Mutations in an antibody Fv designed against a Bacillus DUF1659 protein

The target was a DUF1659 domain-containing protein from an unclassified Bacillus, possibly a single domain of it.

Target sequence: MMAMEVFKQSSMKLKFETGVDELGRPVYKSKTYAYVKNEATVDQVKQAADALGSLSTLPLGAIERSENFEII

Starting Fv: VH: EVKLEESGGGLVQPGGSMKLSCAASGFTFSDYDMDWVRQSPEKGLEWVAEIWEKSYNYATNYAESVKGRFTISRDDSRSVVYLQMNNLKPEDTGIYYCTGEELQYWGQGTTLTVSS VL: DIVLTQSPASLAVSLGQRATISCRASESFLGVILNQPNWFQQKAGQPPKFLIYATDNLASGVPARFSGSGSGTDFSLIIHPVEEDDTAVYFCQQELAFIYTFGGGTKLEIK

The site spanned strands carrying F16, T18 and V27 to K31, a loop including Y35 to K37, and a helical surface from Q44 to L55 leading into a loop at L58. Binder residues are marked HC (heavy chain) or LC (light chain), and unmarked residues belong to the target. Numbering is sequential along each chain and follows no antibody scheme. All structures and binding outcomes were computed, and none was measured experimentally. Each mutant was compared with the parent sequence, the best design up to that point.

1. The first mutant combined N to D at HC position 57, L to R at LC position 30 and L to R at LC position 96. HC N57 had grazed T18, LC L30 had grazed A48, and LC L96 had packed against Y33 and L52. Predicted binding was about the same, and the parent sequence stayed. HC D57 made no steady contact, LC R30 brushed Q47, and LC R96 kept Y33 but lost L52. A new hydrogen bond from LC E95 to Y33 may have offset the loss of one from LC G31 to K37.

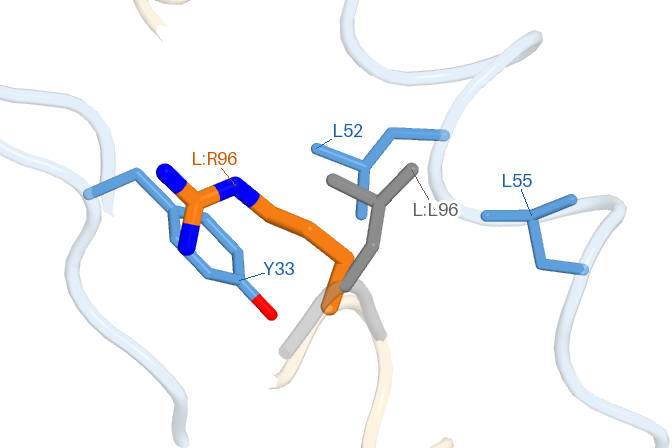
L to R at LC position 96 near target Y33, L52 and L55, with the old side chain gray, the new one orange and target residues blue. Dashes in these pictures mark polar contacts in a single prediction; the text counts only contacts that most of the models share.

2. N to I at LC position 35 replaced a CDR-L1 residue that had no steady target contact. The mutant was predicted to bind better and became the parent sequence. The isoleucine had no steady contact either, so contacts did not explain the gain, although a branched, nonpolar side chain may have favored a useful loop shape.

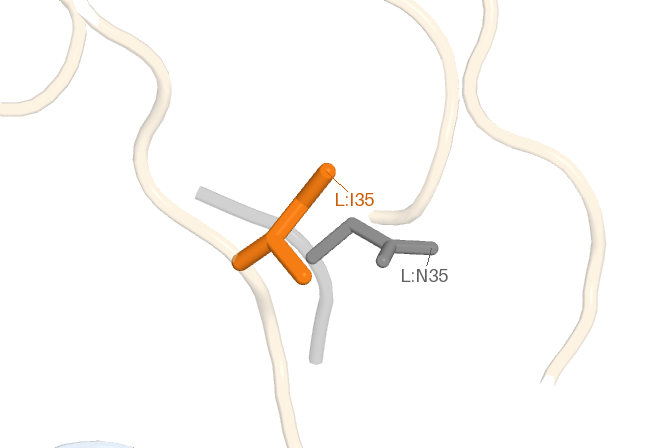
N to I at LC position 35, with no target residue close enough to be drawn.

3. I to V at LC position 99 shortened a CDR-L3 side chain that rested on L55. Predicted binding changed little, and the mutation was not kept. Valine still reached L55, suggesting that the extra carbon of isoleucine mattered little.

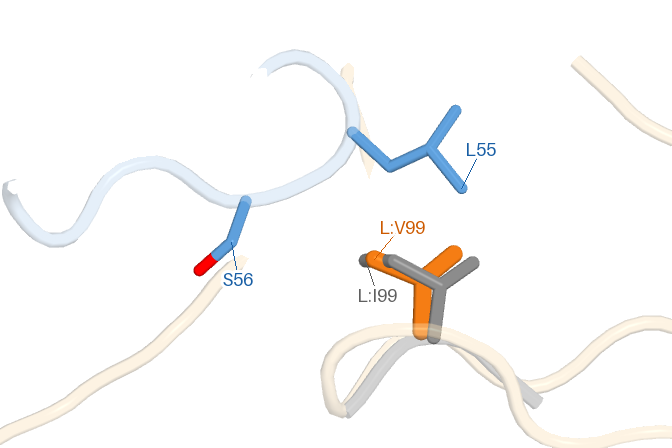
I to V at LC position 99, beside target L55 and S56.

4. S to K at HC position 55 and N to L at HC position 57 came with E to D at LC position 95. HC S55 had skimmed V27, HC N57 had lightly touched T18, G19, V20 and V27, and LC E95 had formed a salt bridge with K31. This mutant was predicted to bind better, and all three mutations were carried forward. HC L57 packed against G19, V20 and V27, while HC K55 stayed peripheral and LC D95 kept the bridge. Covering that nonpolar patch plausibly outweighed lost contacts with T57 and a lost bridge from HC E102 to K31, though no mutation was isolated.

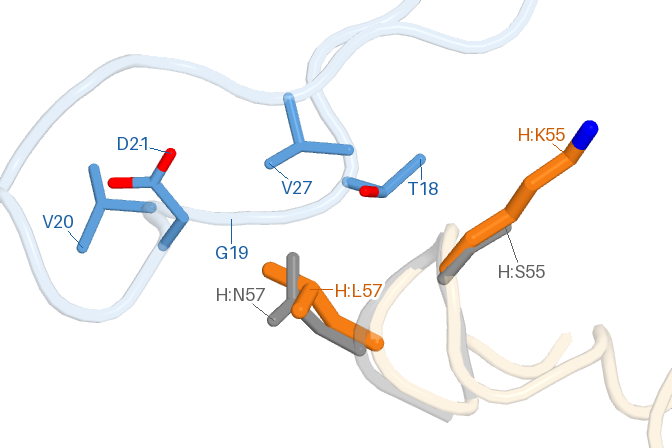
N to L at HC position 57 and S to K at HC position 55, near target T18, G19, V20 and V27.

5. The LC received G to Q at position 31, L to I at position 96 and F to Y at position 98. The backbone of LC G31 had hydrogen-bonded to K37, LC L96 had contacted Y33 and L52, and LC F98 had lain against F16, K29 and K31. The combination was predicted to bind worse and was dropped. LC Q31 lost the bond, and LC I96 traded Y33 for L55. LC Y98 kept its packing and added a hydrogen bond to the S30 backbone. Losing glycine's flexibility or burying a hydroxyl could each have carried a cost.

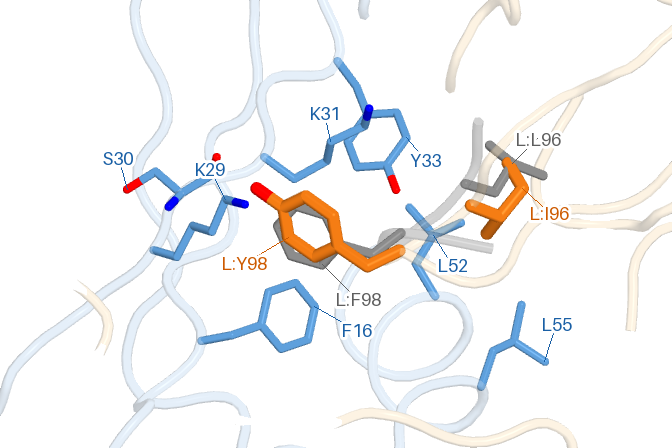
F to Y at LC position 98 and L to I at LC position 96, with target F16, K29, S30, K31, Y33, L52 and L55.

6. W to F at HC position 52 was paired with L to M at LC position 34. HC W52 had packed against T18, K29 and L58, while LC L34 had touched Y35 and K37 and shared a backbone hydrogen bond with Y35. The pair was predicted to bind better and entered the parent sequence. HC F52 kept the same partners, and LC M34 gave up only K37. Elsewhere, LC L30 met Q47, LC A97 met F16 and HC N61 bonded to T57, so the smaller ring or the flexible methionine may have let the Fv settle more closely.

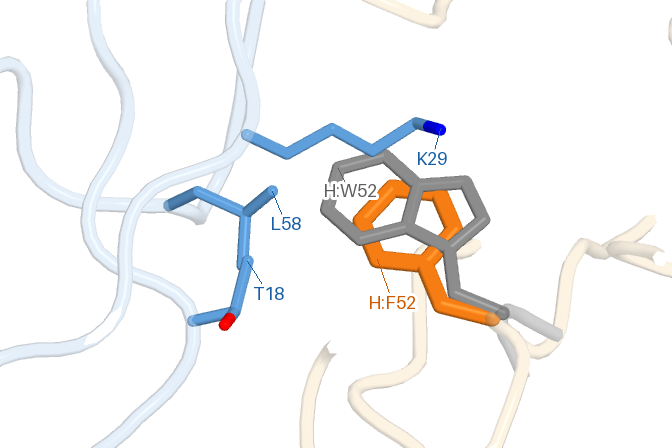
W to F at HC position 52, among target T18, K29 and L58.

7. Y to I at HC position 56, L to T at HC position 57 and F to Y at LC position 29 were tested together. HC Y56 had packed on T18, Y28 and K29, HC L57 on G19, V20 and V27, and LC F29 on A51 and L52. The mutant was predicted to bind far worse and was discarded. HC I56 lost Y28, HC T57 lost G19 and V20, and LC Y29 lost L52. A new hydrogen bond from HC T57 to the T18 backbone apparently could not make up for thinner packing on both strands and helix.

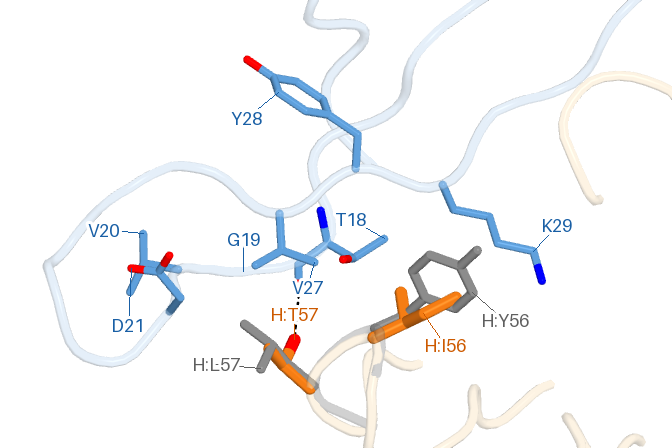
Y to I at HC position 56 and L to T at HC position 57, near target T18, G19, V20, V27, Y28 and K29.

8. A to I at HC position 59 accompanied I to V at LC position 33 and Q to L at LC position 36. The old residues had contacted T18 (HC A59), Y33 and L52 (LC I33), and Y35 (LC Q36). The mutant was predicted to bind better and replaced the parent sequence. HC I59 reached L58 as well as T18, and LC L36 stayed on Y35. LC V33 lay against M12 and V36, LC I35 took over Y33 and L52, and the LC D95 backbone bonded to Y33. This repacking of CDR-L1 may have filled the nonpolar surface more fully, though individual contributions were unresolved.

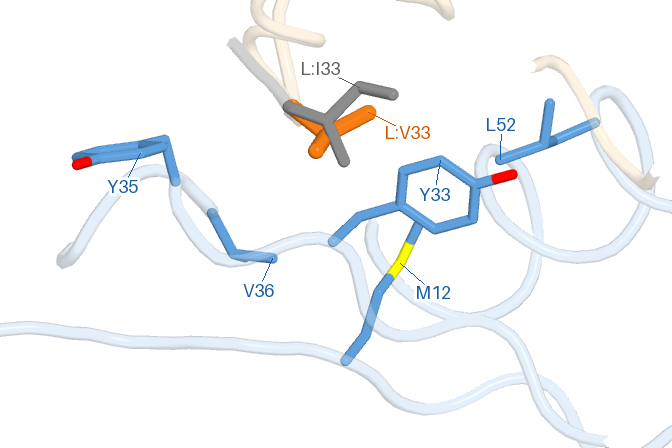
I to V at LC position 33, with target M12, Y33, Y35, V36 and L52.

9. F to Q at HC position 52 was combined with V to M at LC position 33 and L to K at LC position 36. HC F52 had sat among T18, K29 and L58, LC V33 against M12 and V36, and LC L36 on Y35. Predicted binding was far worse, and the parent sequence was retained. The complex could not be modelled with confidence, leaving no new contacts to interpret. Loss of the aromatic ring, crowding by methionine or a positive charge near K37 might each have contributed.

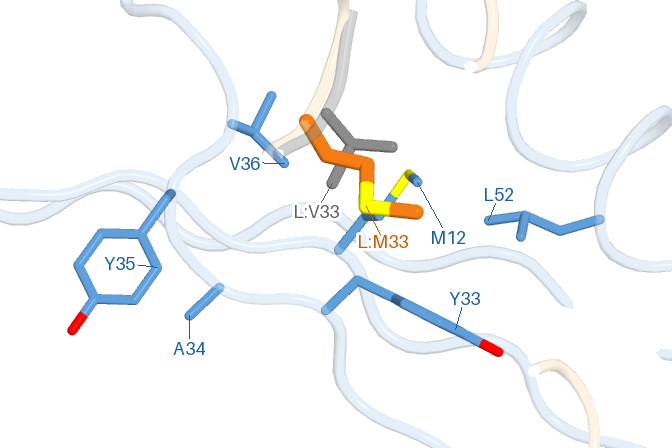
V to M at LC position 33, with target M12, Y33, Y35, V36 and L52.

10. I to Y at LC position 35 and F to L at LC position 98 altered residues that had packed on Y33 and L52, and on F16, K29, K31 and L58, respectively. This mutant was predicted to bind far worse and was set aside. LC Y35 made no steady contact, LC L98 kept only F16, and the salt bridge from HC E102 to K31 was lost. Tyrosine was perhaps too bulky for its place, and leucine too small to span the lysines' hydrocarbon stems.

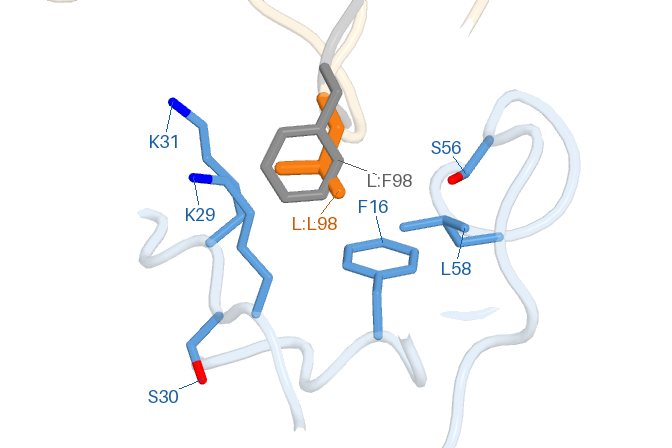
F to L at LC position 98, near target F16, K29, K31 and L58.

11. Y to W at HC position 56 and A to Y at LC position 97 enlarged two side chains. HC Y56 had packed against Y28 and K29, and LC A97 against F16 and L52. The mutant was predicted to bind worse and was not adopted. HC W56 added V27, while LC Y97 reached L14, G53, S56, L58 and L60 and hydrogen-bonded to the backbone from L58 to L60. The added contacts did not explain the decline, although wedging a ring into alanine's space may have strained the fit, and HC I59 did lose L58.

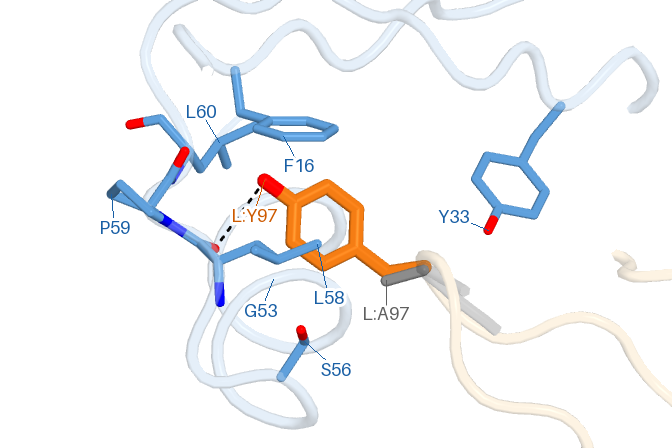
A to Y at LC position 97, surrounded by target F16, Y33, G53, S56, L58, P59 and L60.

12. I to A at HC position 59 was tested with L to P at LC position 36. HC I59 had touched T18 and L58, and LC L36 had touched Y35. Neither a gain nor a loss in binding was predicted, so the parent sequence stood. HC A59 lost L58, LC P36 still met Y35, and new hydrogen bonds formed to S56 and T57. Neither larger side chain seemed essential, which hinted that LC V33 had mattered in mutant 8.

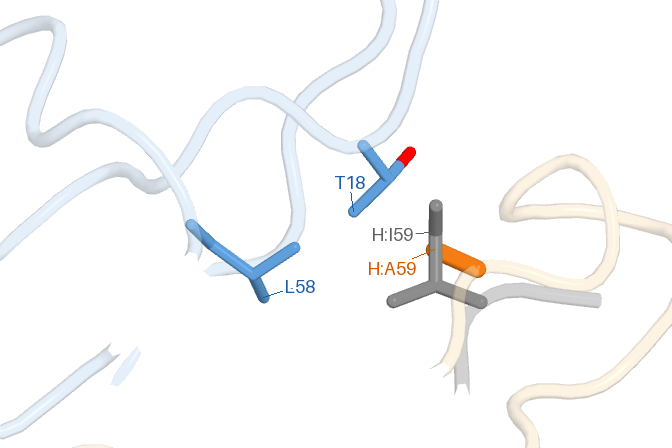
I to A at HC position 59, beside target T18 and L58.

13. I to H at LC position 99 changed a residue that by then only grazed L55. The mutant was predicted to bind about as well as the parent sequence and was not kept. Histidine hydrogen-bonded to the L55 backbone, but such a bond at the interface edge may merely have replaced one with water.

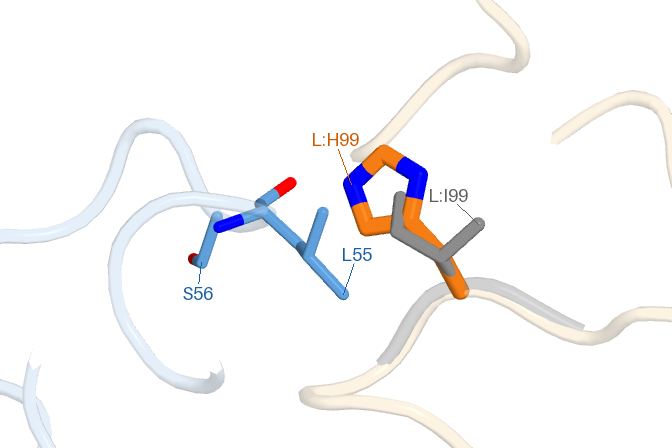
I to H at LC position 99, beside target L55 and S56.

14. K to H at HC position 55 and I to L at HC position 59 joined F to S at LC position 98. HC K55 had brushed V27, HC I59 had packed on T18 and L58, and LC F98 on F16, K29, K31 and L58. Worse binding was predicted, and the mutations were dropped. Both HC positions kept their contacts, whereas LC S98 only skimmed K31, making the missing ring the likeliest cause.

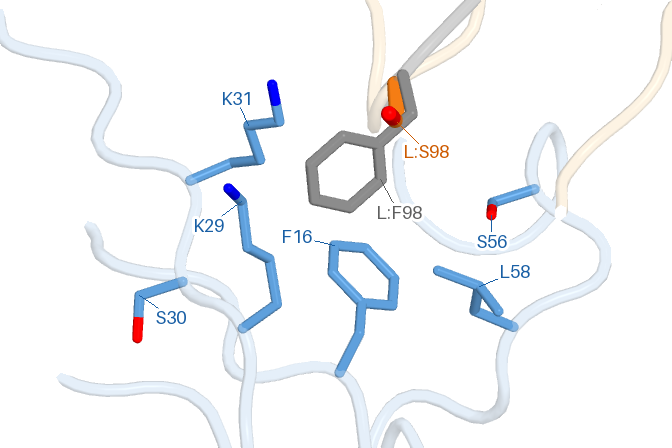
F to S at LC position 98, near target F16, K29, K31 and L58.

15. Y to R at HC position 56 came with G to H at LC position 31 and L to I at LC position 36. HC Y56 had packed on Y28 and K29 and bonded to T18 through its backbone, LC G31 had grazed K37, and LC L36 had rested on Y35. The mutant was predicted to bind worse, leaving the parent sequence unchanged. LC H31 gained a backbone hydrogen bond to K37, and LC I36 kept Y35. HC R56 bonded to the Y28 backbone but lost the Y28 packing and the T18 bond, and its positive charge beside K29 may have added to the cost.

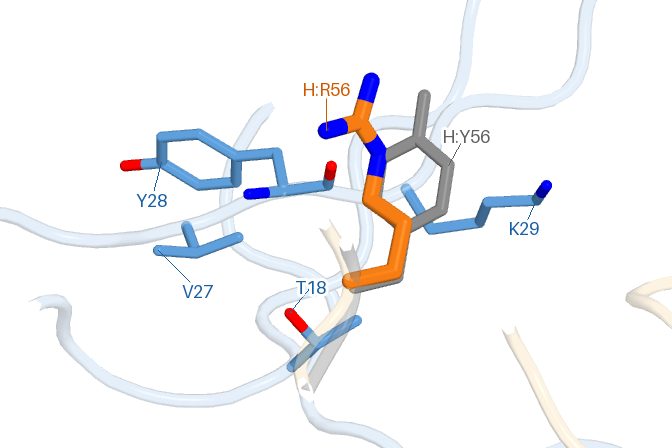
Y to R at HC position 56, with target T18, V27, Y28 and K29.

16. I to A at HC position 59, L to P at LC position 36 and I to V at LC position 99 were combined. The old residues had packed on T18 and L58, packed on Y35, and grazed L55, respectively. Predicted binding was essentially unchanged, and the parent sequence remained. Contacts resembled those of mutant 12, with LC V99 brushing L55 and S56, again suggesting tolerant positions.

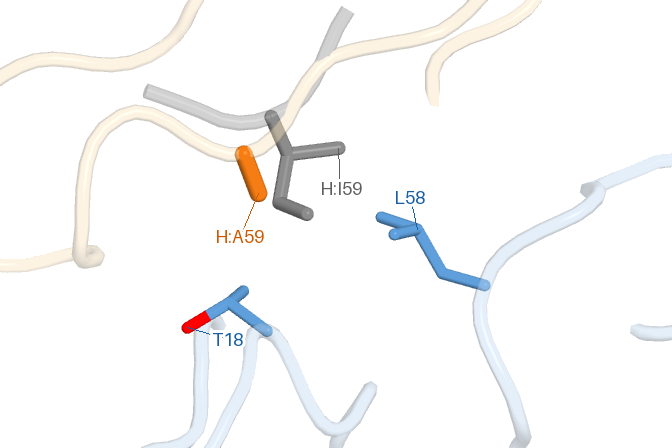
I to A at HC position 59, with target T18 and L58.

The best design was mutant 8, which also carried the mutations of mutants 2, 4 and 6. It was predicted to bind far better than the starting Fv, with a confidently modelled interface.

Final sequence: VH: EVKLEESGGGLVQPGGSMKLSCAASGFTFSDYDMDWVRQSPEKGLEWVAEIFEKKYLYITNYAESVKGRFTISRDDSRSVVYLQMNNLKPEDTGIYYCTGEELQYWGQGTTLTVSS VL: DIVLTQSPASLAVSLGQRATISCRASESFLGVVMILPNWFQQKAGQPPKFLIYATDNLASGVPARFSGSGSGTDFSLIIHPVEEDDTAVYFCQQDLAFIYTFGGGTKLEIK

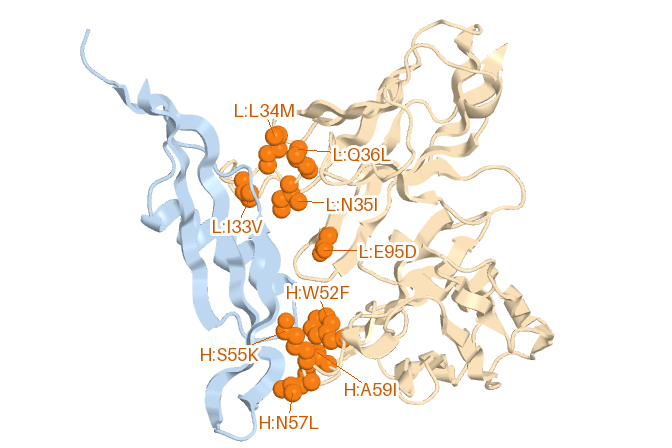
The whole final complex, with the target pale blue, the binder pale orange and side chains that differ from the start as orange spheres.

On the target's strands, the predictions favored aromatic rings at HC F52, HC Y56 and LC F98, all packed around K29, with HC L57 covering G19, V20 and V27. Acidic side chains complemented the lysines, HC D33 pairing with K29, and HC E102 and LC D95 with K31. Toward the helix and adjoining loop, they favored nonpolar residues: LC F29, I35 and L96 on L52, LC V33 on M12 and V36, and a small LC A97 against F16. LC V32 and M34 held K37 and Y35 through backbone hydrogen bonds. Only the isoleucine at LC position 35 improved predicted binding as a lone mutation, while HC position 59 and LC positions 36 and 99 tolerated some variation.

The predictions argued against replacing HC Y56, LC F98 or LC G31, removing the ring at HC position 52, or putting bulky rings at LC positions 35 and 97, although each of these was tested only alongside other mutations. Overall, they favored well-fitted nonpolar packing over extra bulk or added hydrogen bonds.